Mutations in a minibinder against an Acidobacteriota four helix bundle protein

Target, a four helix bundle protein from an Acidobacteriota bacterium: MARASFWLSHGSMGIKRLDDLVAFKEAVAFKVEVYALVRRSAGADRDFRYRDQLFDAASSVEANIAEGWRRFAAPDMIRFLRYATGSLEEARVRLLDGVDRGYFTREACDGALVHAARCGAATTNLIKSLERFRK

Starting binder: SRREELKEKIIEKLESLGLSDKQMELLRERIDDIVELIEDMQKNNFFVKDGSEEGFMGSKMFLFPALNDEKFREVLTEEQREEIAEALAEAVME

Predicted starting complex, target first:
């Protein structure tokens, strides 16, 4: 009862606080930039397997951060935050593969890559802070 | 120093919660770790700073899982851990 009461009282506020969490905000911004890049590239947008794999990886970053934020215990939160860093690295690699494929210039990716870097740093700092506290 | 000032502020907030001597001993034993966590939260700007209630609530949502380890649960009730998270979140926002 008390545990459910805590989360019930913070459930809708938890969604708003995700918007204020720097790691989540940068993950969303990264995803939005990736969507925009693909939409502006006929090659990328028509390469359905490339597009879908990139979109899945990009959206998984924010999804894993959100899932970690719903955990009651630090080990579970850390686990999902680590999944987010993995999804982020996958998405970065696939985005840059789009440059190799001729879908984007490297320069066109700069905005997305800045958000990826900020998201990675913020997520890593969250993980490190919890790990230090736990020992 | 800034850390010593923060540590004193945190101890004062925790002392106001009406915890037993044994419960306070646990928190005093972990006080340097608690202070370091608060400093990390302030230093690394985990949340967008606007002084809003959202930043306070976000800090609570981060701190409560940190306090939900077995060593805290063995000594503190869930309600007490919520009160502690709230007091620490106040310290983060100051």
């Amino acid at each position: 009862m008390a545990r459910a009461s805590f989360w019930l009282s913070h459930g809708s506020m938890g969604i708003k606080r995700l918007d204020d969490l720097v790691a989540f905000k940068e993950a969303v911004a990264f995803k939005v930039e990736v969507y925009a890049l693909v939409r502006r590239s006929a090659g990328a947008d028509r390469d359905f397997r490339y597009r879908d794999q990139l979109f899945d990886a990009a959206s998984s970053v924010e999804a894993n951060i959100a899932e970690g934020w719903r955990r009651f215990a630090a080990p579970d939160m850390i686990r999902f935050l680590r999944y987010a860093t993995g999804s982020l690295e996958e998405a970065r690699v696939r985005l840059l593969d789009g440059v190799d494929r001729g879908y984007f210039t490297r320069e066109a990716c700069d905005g997305a890559l800045v958000h990826a870097a900020r998201c990675g740093a913020a997520t890593t700092n969250l993980i490190k802070s919890l790990e230090r506290f736990r020992k | 120093s800034r850390r010593e000032e923060l540590k004193e502020k945190i101890i004062e907030k925790l002392e106001s919660l009406g915890l037993s001597d044994k419960q306070m001993e646990l928190l005093r034993e972990r006080i340097d770790d608690i202070v370091e966590l608060i400093e990390d939260m302030q230093k690394n700007n985990f949340f967008v700073k606007d002084g809003s209630e959202e930043g306070f609530m976000g800090s609570k949502m981060f701190l409560f899982p940190a306090l939900n380890d077995e060593k805290f649960r063995e000594v503190l009730t869930e309600e007490q851990r919520e009160e502690i998270a709230e007091a620490l979140a106040e310290a983060v926002m100051e």

All structures and outcomes described here were computational predictions, judged at the binding interface, and none was measured.

Grafting L37D+N44S+F64Y onto the starting binder greatly loosened its predicted grip on the target. Binder L37 had rested against target S129 and F133, N44 against target N125, and F64 against target F6. No reliable complex emerged. Placing a charged aspartate beside the F133 ring was a plausible cause, although the mutations were not separated.

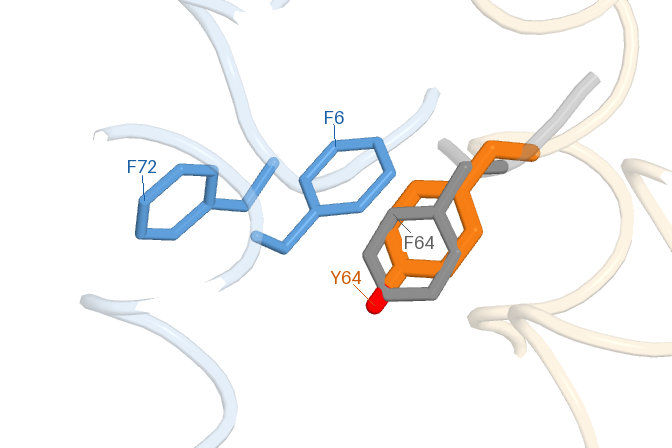
F64Y, laid onto the earlier design's pose near target F6 and F72, with the old side chain gray, the new one orange and target residues blue. Throughout, dashed lines are the polar contacts of just the one model drawn; the discussion ignores those that don't recur across predictions.

For M57E+F72I+E78V, the predicted outcome was a large loss of affinity. In the incumbent, still the starting binder, M57 lay against target H10 and R17, F72 against target F133, and E78 against target A2. The variant could not be placed with confidence, so any cost of losing the methionine or the aromatic ring remained conjecture.

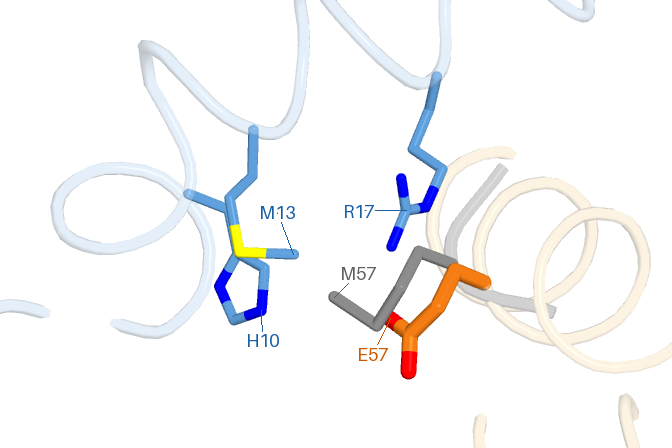
M57E with target H10, M13 and R17.

The computed effect of D40E+A66I on binding was strongly unfavorable. Binder D40 had hydrogen-bonded to target S129 and formed a salt bridge with R132, while binder A66 touched target F133. No dependable binding geometry was found. Both mutations enlarged a side chain, suggesting that this patch had little spare room.

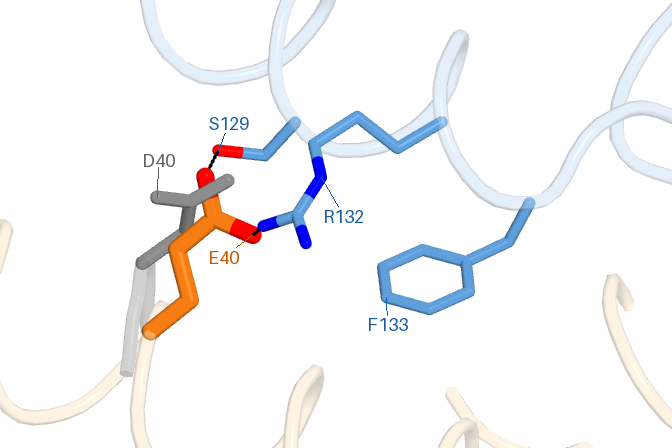
D40E with target S129, R132 and F133.

Introducing F62Y+F64K+N68V sharply weakened the modelled hold on the target, leaving the pose uncertain. Binder F62 had occupied a hydrophobic site formed by target W69, M77, L126 and L130, which might accommodate a hydroxyl poorly. The design also removed the binder ring that met target F6 and the N68 amide that hydrogen-bonded to the backbone of target F72.

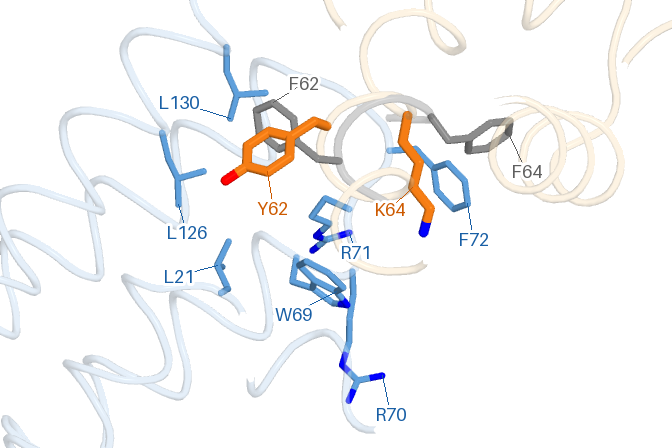
F62Y+F64K with target L21, W69, R70, R71, F72, L126 and L130.

F47L+E54D+M61V gave a predicted loss of affinity. Binder F47 had nestled against target L21 and W69, which leucine only grazed. Aspartate at binder position 54 lost the salt bridge to target K16 but stayed near the like-charged D20. Valine at 61 kept target W7 and W69 but no longer reached F6 or R17. The smaller side chains apparently covered this surface less completely.

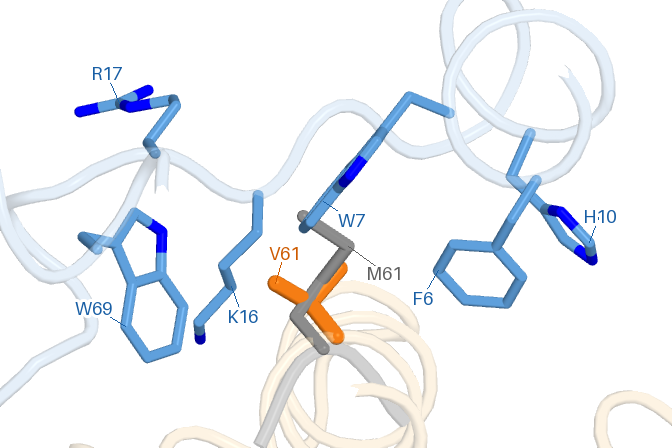
M61V with target F6, W7, H10, K16, R17 and W69.

The modelled effect of E54D+G58S+E82F on binding was essentially null, and the incumbent was kept. Binder D54 traded the salt bridge with target K16 for one with R17, perhaps an even exchange. Like the glycine before it, binder S58 only skimmed the target, and F82 met target F6 as the glutamate had.

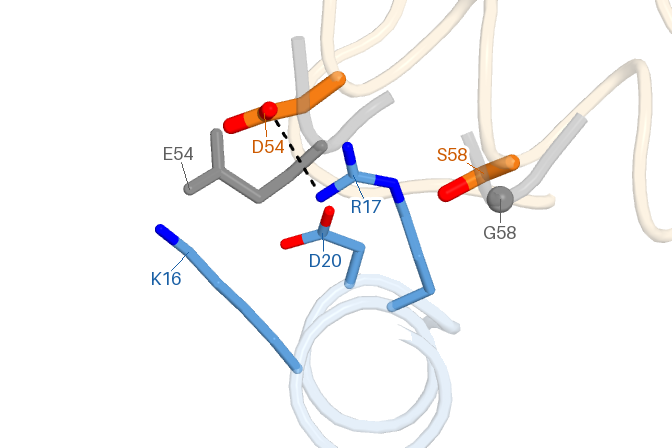
E54D+G58S with target K16, R17 and D20.

Adding E54D+A66Q to the incumbent greatly loosened its predicted grip, and no credible pose resulted. Because E54D had been tolerated in the preceding design, suspicion fell on A66Q. It put a long polar side chain where a binder methyl group had met target F133.

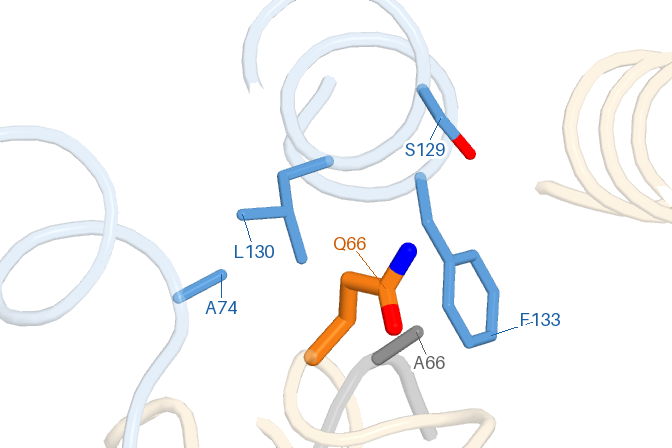
A66Q with target A74, S129, L130 and F133.

For D33L+F46I+E78D, the prediction was a steep fall in affinity. Binder D33 had touched target F133, and E78 target A2. Binder F46 had spread its ring over target N125, L126 and S129 while its backbone hydrogen-bonded to that of V22. A branched isoleucine might not reproduce that flat surface, but the complex was too uncertain to assign a cause.

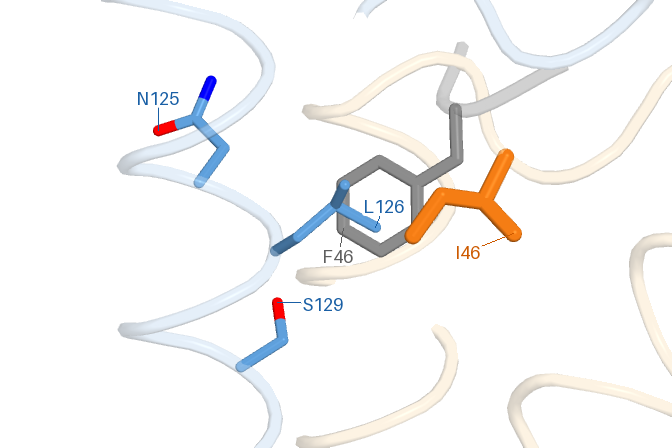
F46I, laid onto the earlier design's pose, with target N125, L126 and S129.

The computed influence of R30Y+F46N+D69Y on binding was highly unfavorable, again without a trustworthy pose. The design removed the ring at binder position 46, the arginine that hydrogen-bonded to the backbone of target F133, and the aspartate that paired with target R134. Any of these losses could have contributed.

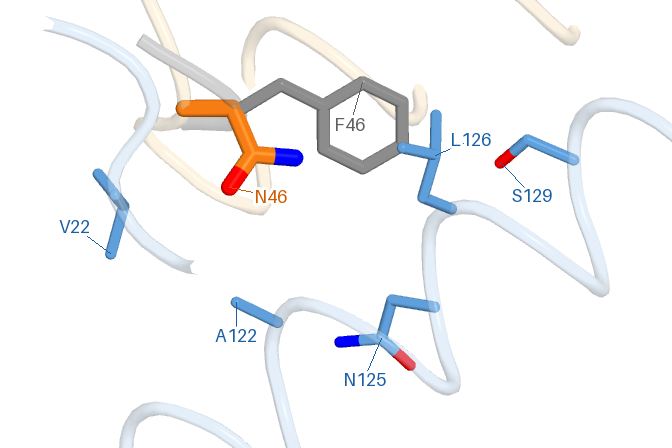
F46N with target V22, A122, N125, L126 and S129.

Grafting V35A+F46Y+G58N onto the incumbent improved its predicted grip, and this design became the new incumbent. Binder Y46 kept the backbone bond to target V22 and the packing on N125 and L126, and added hydrogen bonds to S129 and the N125 backbone. Binder N58 only brushed the target, and position 35 had no lasting contact. Tyrosine, which preserved the ring that isoleucine and asparagine lacked and supplied a hydroxyl, was the likeliest contributor, though it was not tested alone.

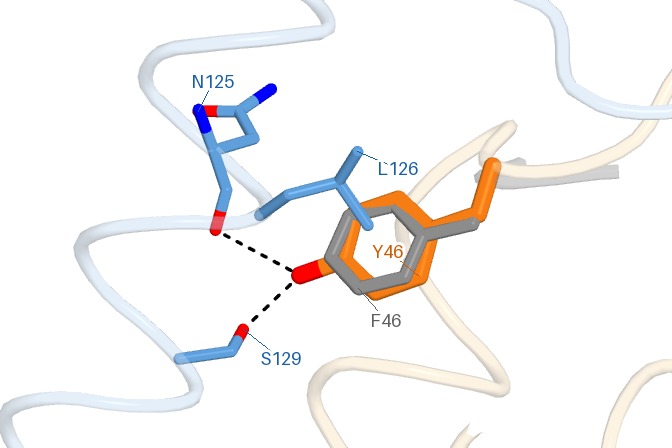
F46Y with target N125, L126 and S129.

For E36Y alone, the predicted outcome was a large loss of affinity. Binder E36 had formed a salt bridge with target R132, whereas tyrosine merely leaned against the arginine. The bridge from binder D40 to R132 also disappeared, as did the contact of binder D33 with target F133. Target R132 thus appeared to prefer acidic partners to an aromatic one.

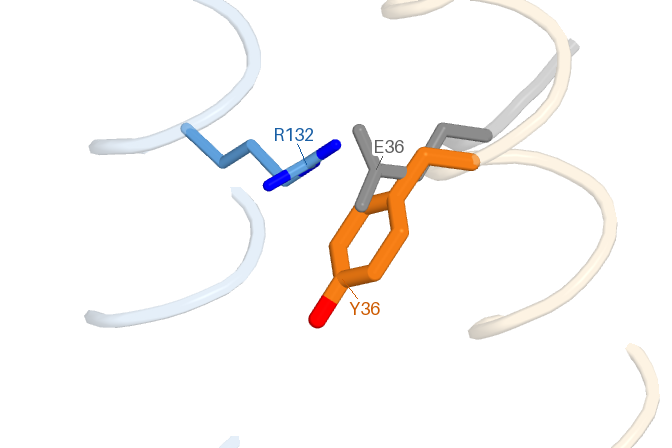
E36Y with target R132.

The modelled effect of V48I+P65A on binding was favorable, and both mutations were carried forward. Binder I48 retained the valine's backbone bond to target D20 and its packing on D20, V22 and K25. Binder A65 gave up the proline's contacts with target W7, F72 and M77 but kept A73 and the backbone bond to A74. Meanwhile, binder N58 gained hydrogen bonds to target W69 and the R17 backbone. Removing proline may have let the binder's third helix settle more closely, although neither mutation was isolated.

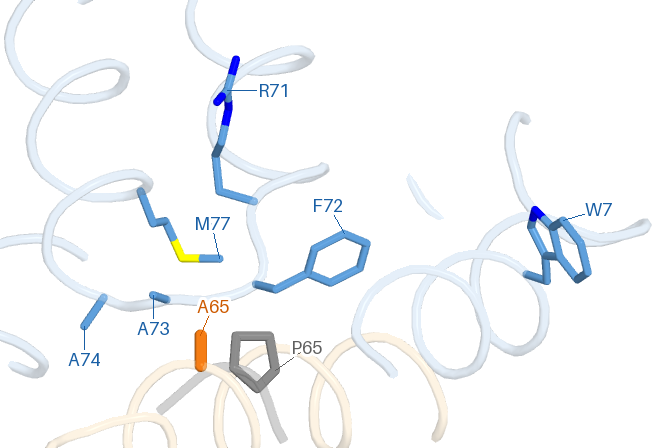
P65A with target W7, R71, F72, A73, A74 and M77.

Introducing E29D+S59A+A87V weakened the predicted hold on the target. None of these binder positions made a persistent target contact before or after mutation. Binder N58 lost a hydrogen bond to target R17, possibly through a shift caused by neighboring S59A, but the contacts offered no direct explanation.

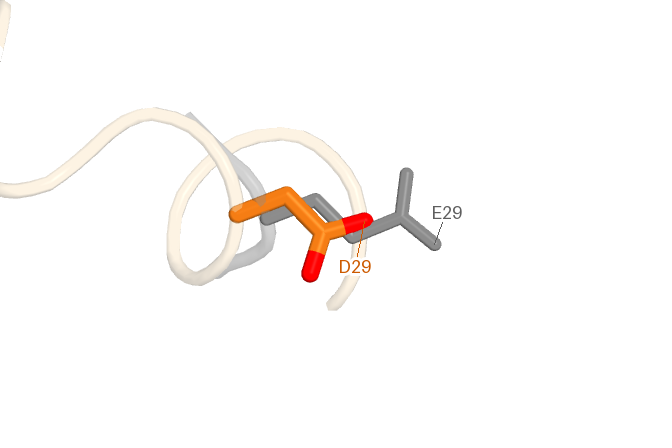
E29D, with no target residue close enough to be drawn.

D50P brought a predicted gain of affinity and entered the incumbent. Neither aspartate nor proline at this binder loop position touched the target consistently, so contacts did not account for the gain. Proline may have stiffened the loop carrying Y46, F47 and I48. It also removed a negative charge that had lain near target D20 in the starting design.

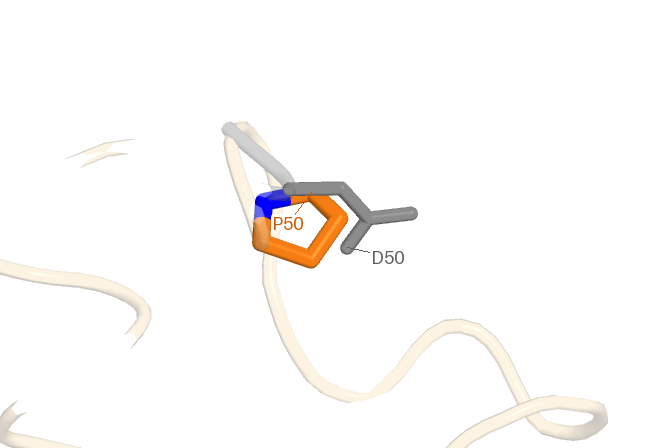
D50P, with no target residue near enough to be shown.

The computed effect of R30L+L37G on binding was strongly unfavorable. Binder L30 could not replace the arginine's hydrogen bond to the target F133 backbone, and G37 lost the leucine's packing on target S129 and F133. Binder D40 and Y46 both lost their hydrogen bonds to target S129. Together with the earlier L37D design, this suggested that position 37 needed a substantial hydrophobic side chain.

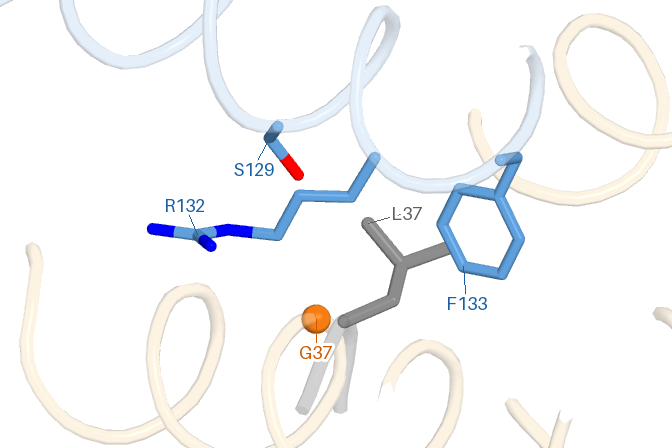
L37G with target S129, R132 and F133.

Adding F47I+S52Q to the incumbent greatly loosened its modelled grip. Binder I47 made only glancing contact with target D20, L21 and V22, and no longer reached W69. Binder Q52 lost the serine's faint contact with target D20, and the K49 backbone lost its bond to the same residue. As with leucine earlier, an aliphatic side chain seemed a poor substitute for the ring at position 47.

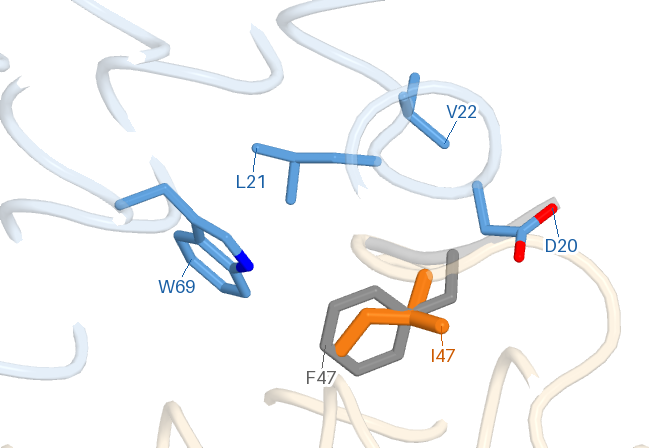
F47I with target D20, L21, V22 and W69.

For R30V+A66M, the predicted outcome was a severe loss of affinity. Binder V30 exchanged the hydrogen bond to the target F133 backbone for packing on that residue, and M66 reached target L130 as well as F133. However, binder D40 lost its bond to target S129, and binder A65 its contact with target M77. As with isoleucine and glutamine, extra bulk at position 66 may have displaced neighboring interactions.

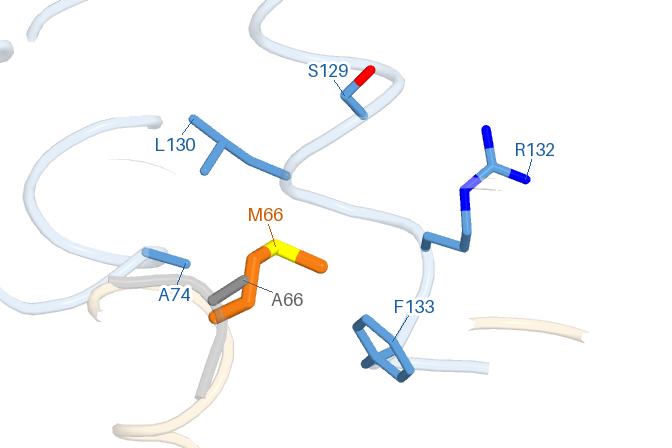
A66M with target A74, S129, L130, R132 and F133.

The best design overall carried V35A+F46Y+V48I+D50P+G58N+P65A. Its predicted binding was far better than that of the starting binder, and its interface was modelled with confidence.

Final binder: SRREELKEKIIEKLESLGLSDKQMELLRERIDDIAELIEDMQKNNYFIKPGSEEGFMNSKMFLFAALNDEKFREVLTEEQREEIAEALAEAVME

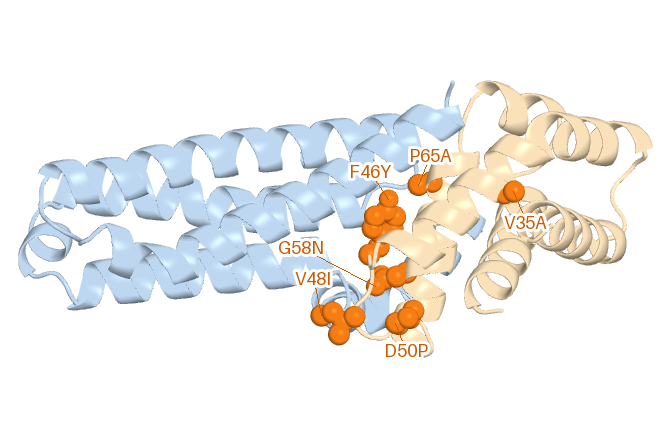
The whole final complex, with the target pale blue, the binder pale orange and side chains differing from the start shown as orange spheres.

The predictions favored a binder that surrounded target F133 with I34, L37, F72 and a small A66, with R30 available to hydrogen-bond to the target backbone. Target R132 was best served by acidic residues at binder positions 36 and 40, although only D40 kept its salt bridge in the final model. In the binder loop, the predictions favored tyrosine at 46 against target N125, L126 and S129, phenylalanine at 47 against target L21 and W69, a branched hydrophobic residue at 48 with its backbone bonded to target D20, and proline at 50. Along the third helix, they favored polar N58 beside target R17 and W69, a long hydrophobic M61 against target W7 and R17, aromatic F62 against target W69, L126 and L130, and a small A65 beside target A73 and A74.

The predictions disfavored enlarging binder position 66, removing the rings at 46 or 47, placing aspartate or glycine at 37, and replacing E36 with tyrosine. Only E36Y and D50P were tested singly, so the other preferences were inferences from combined mutations and modelled contacts.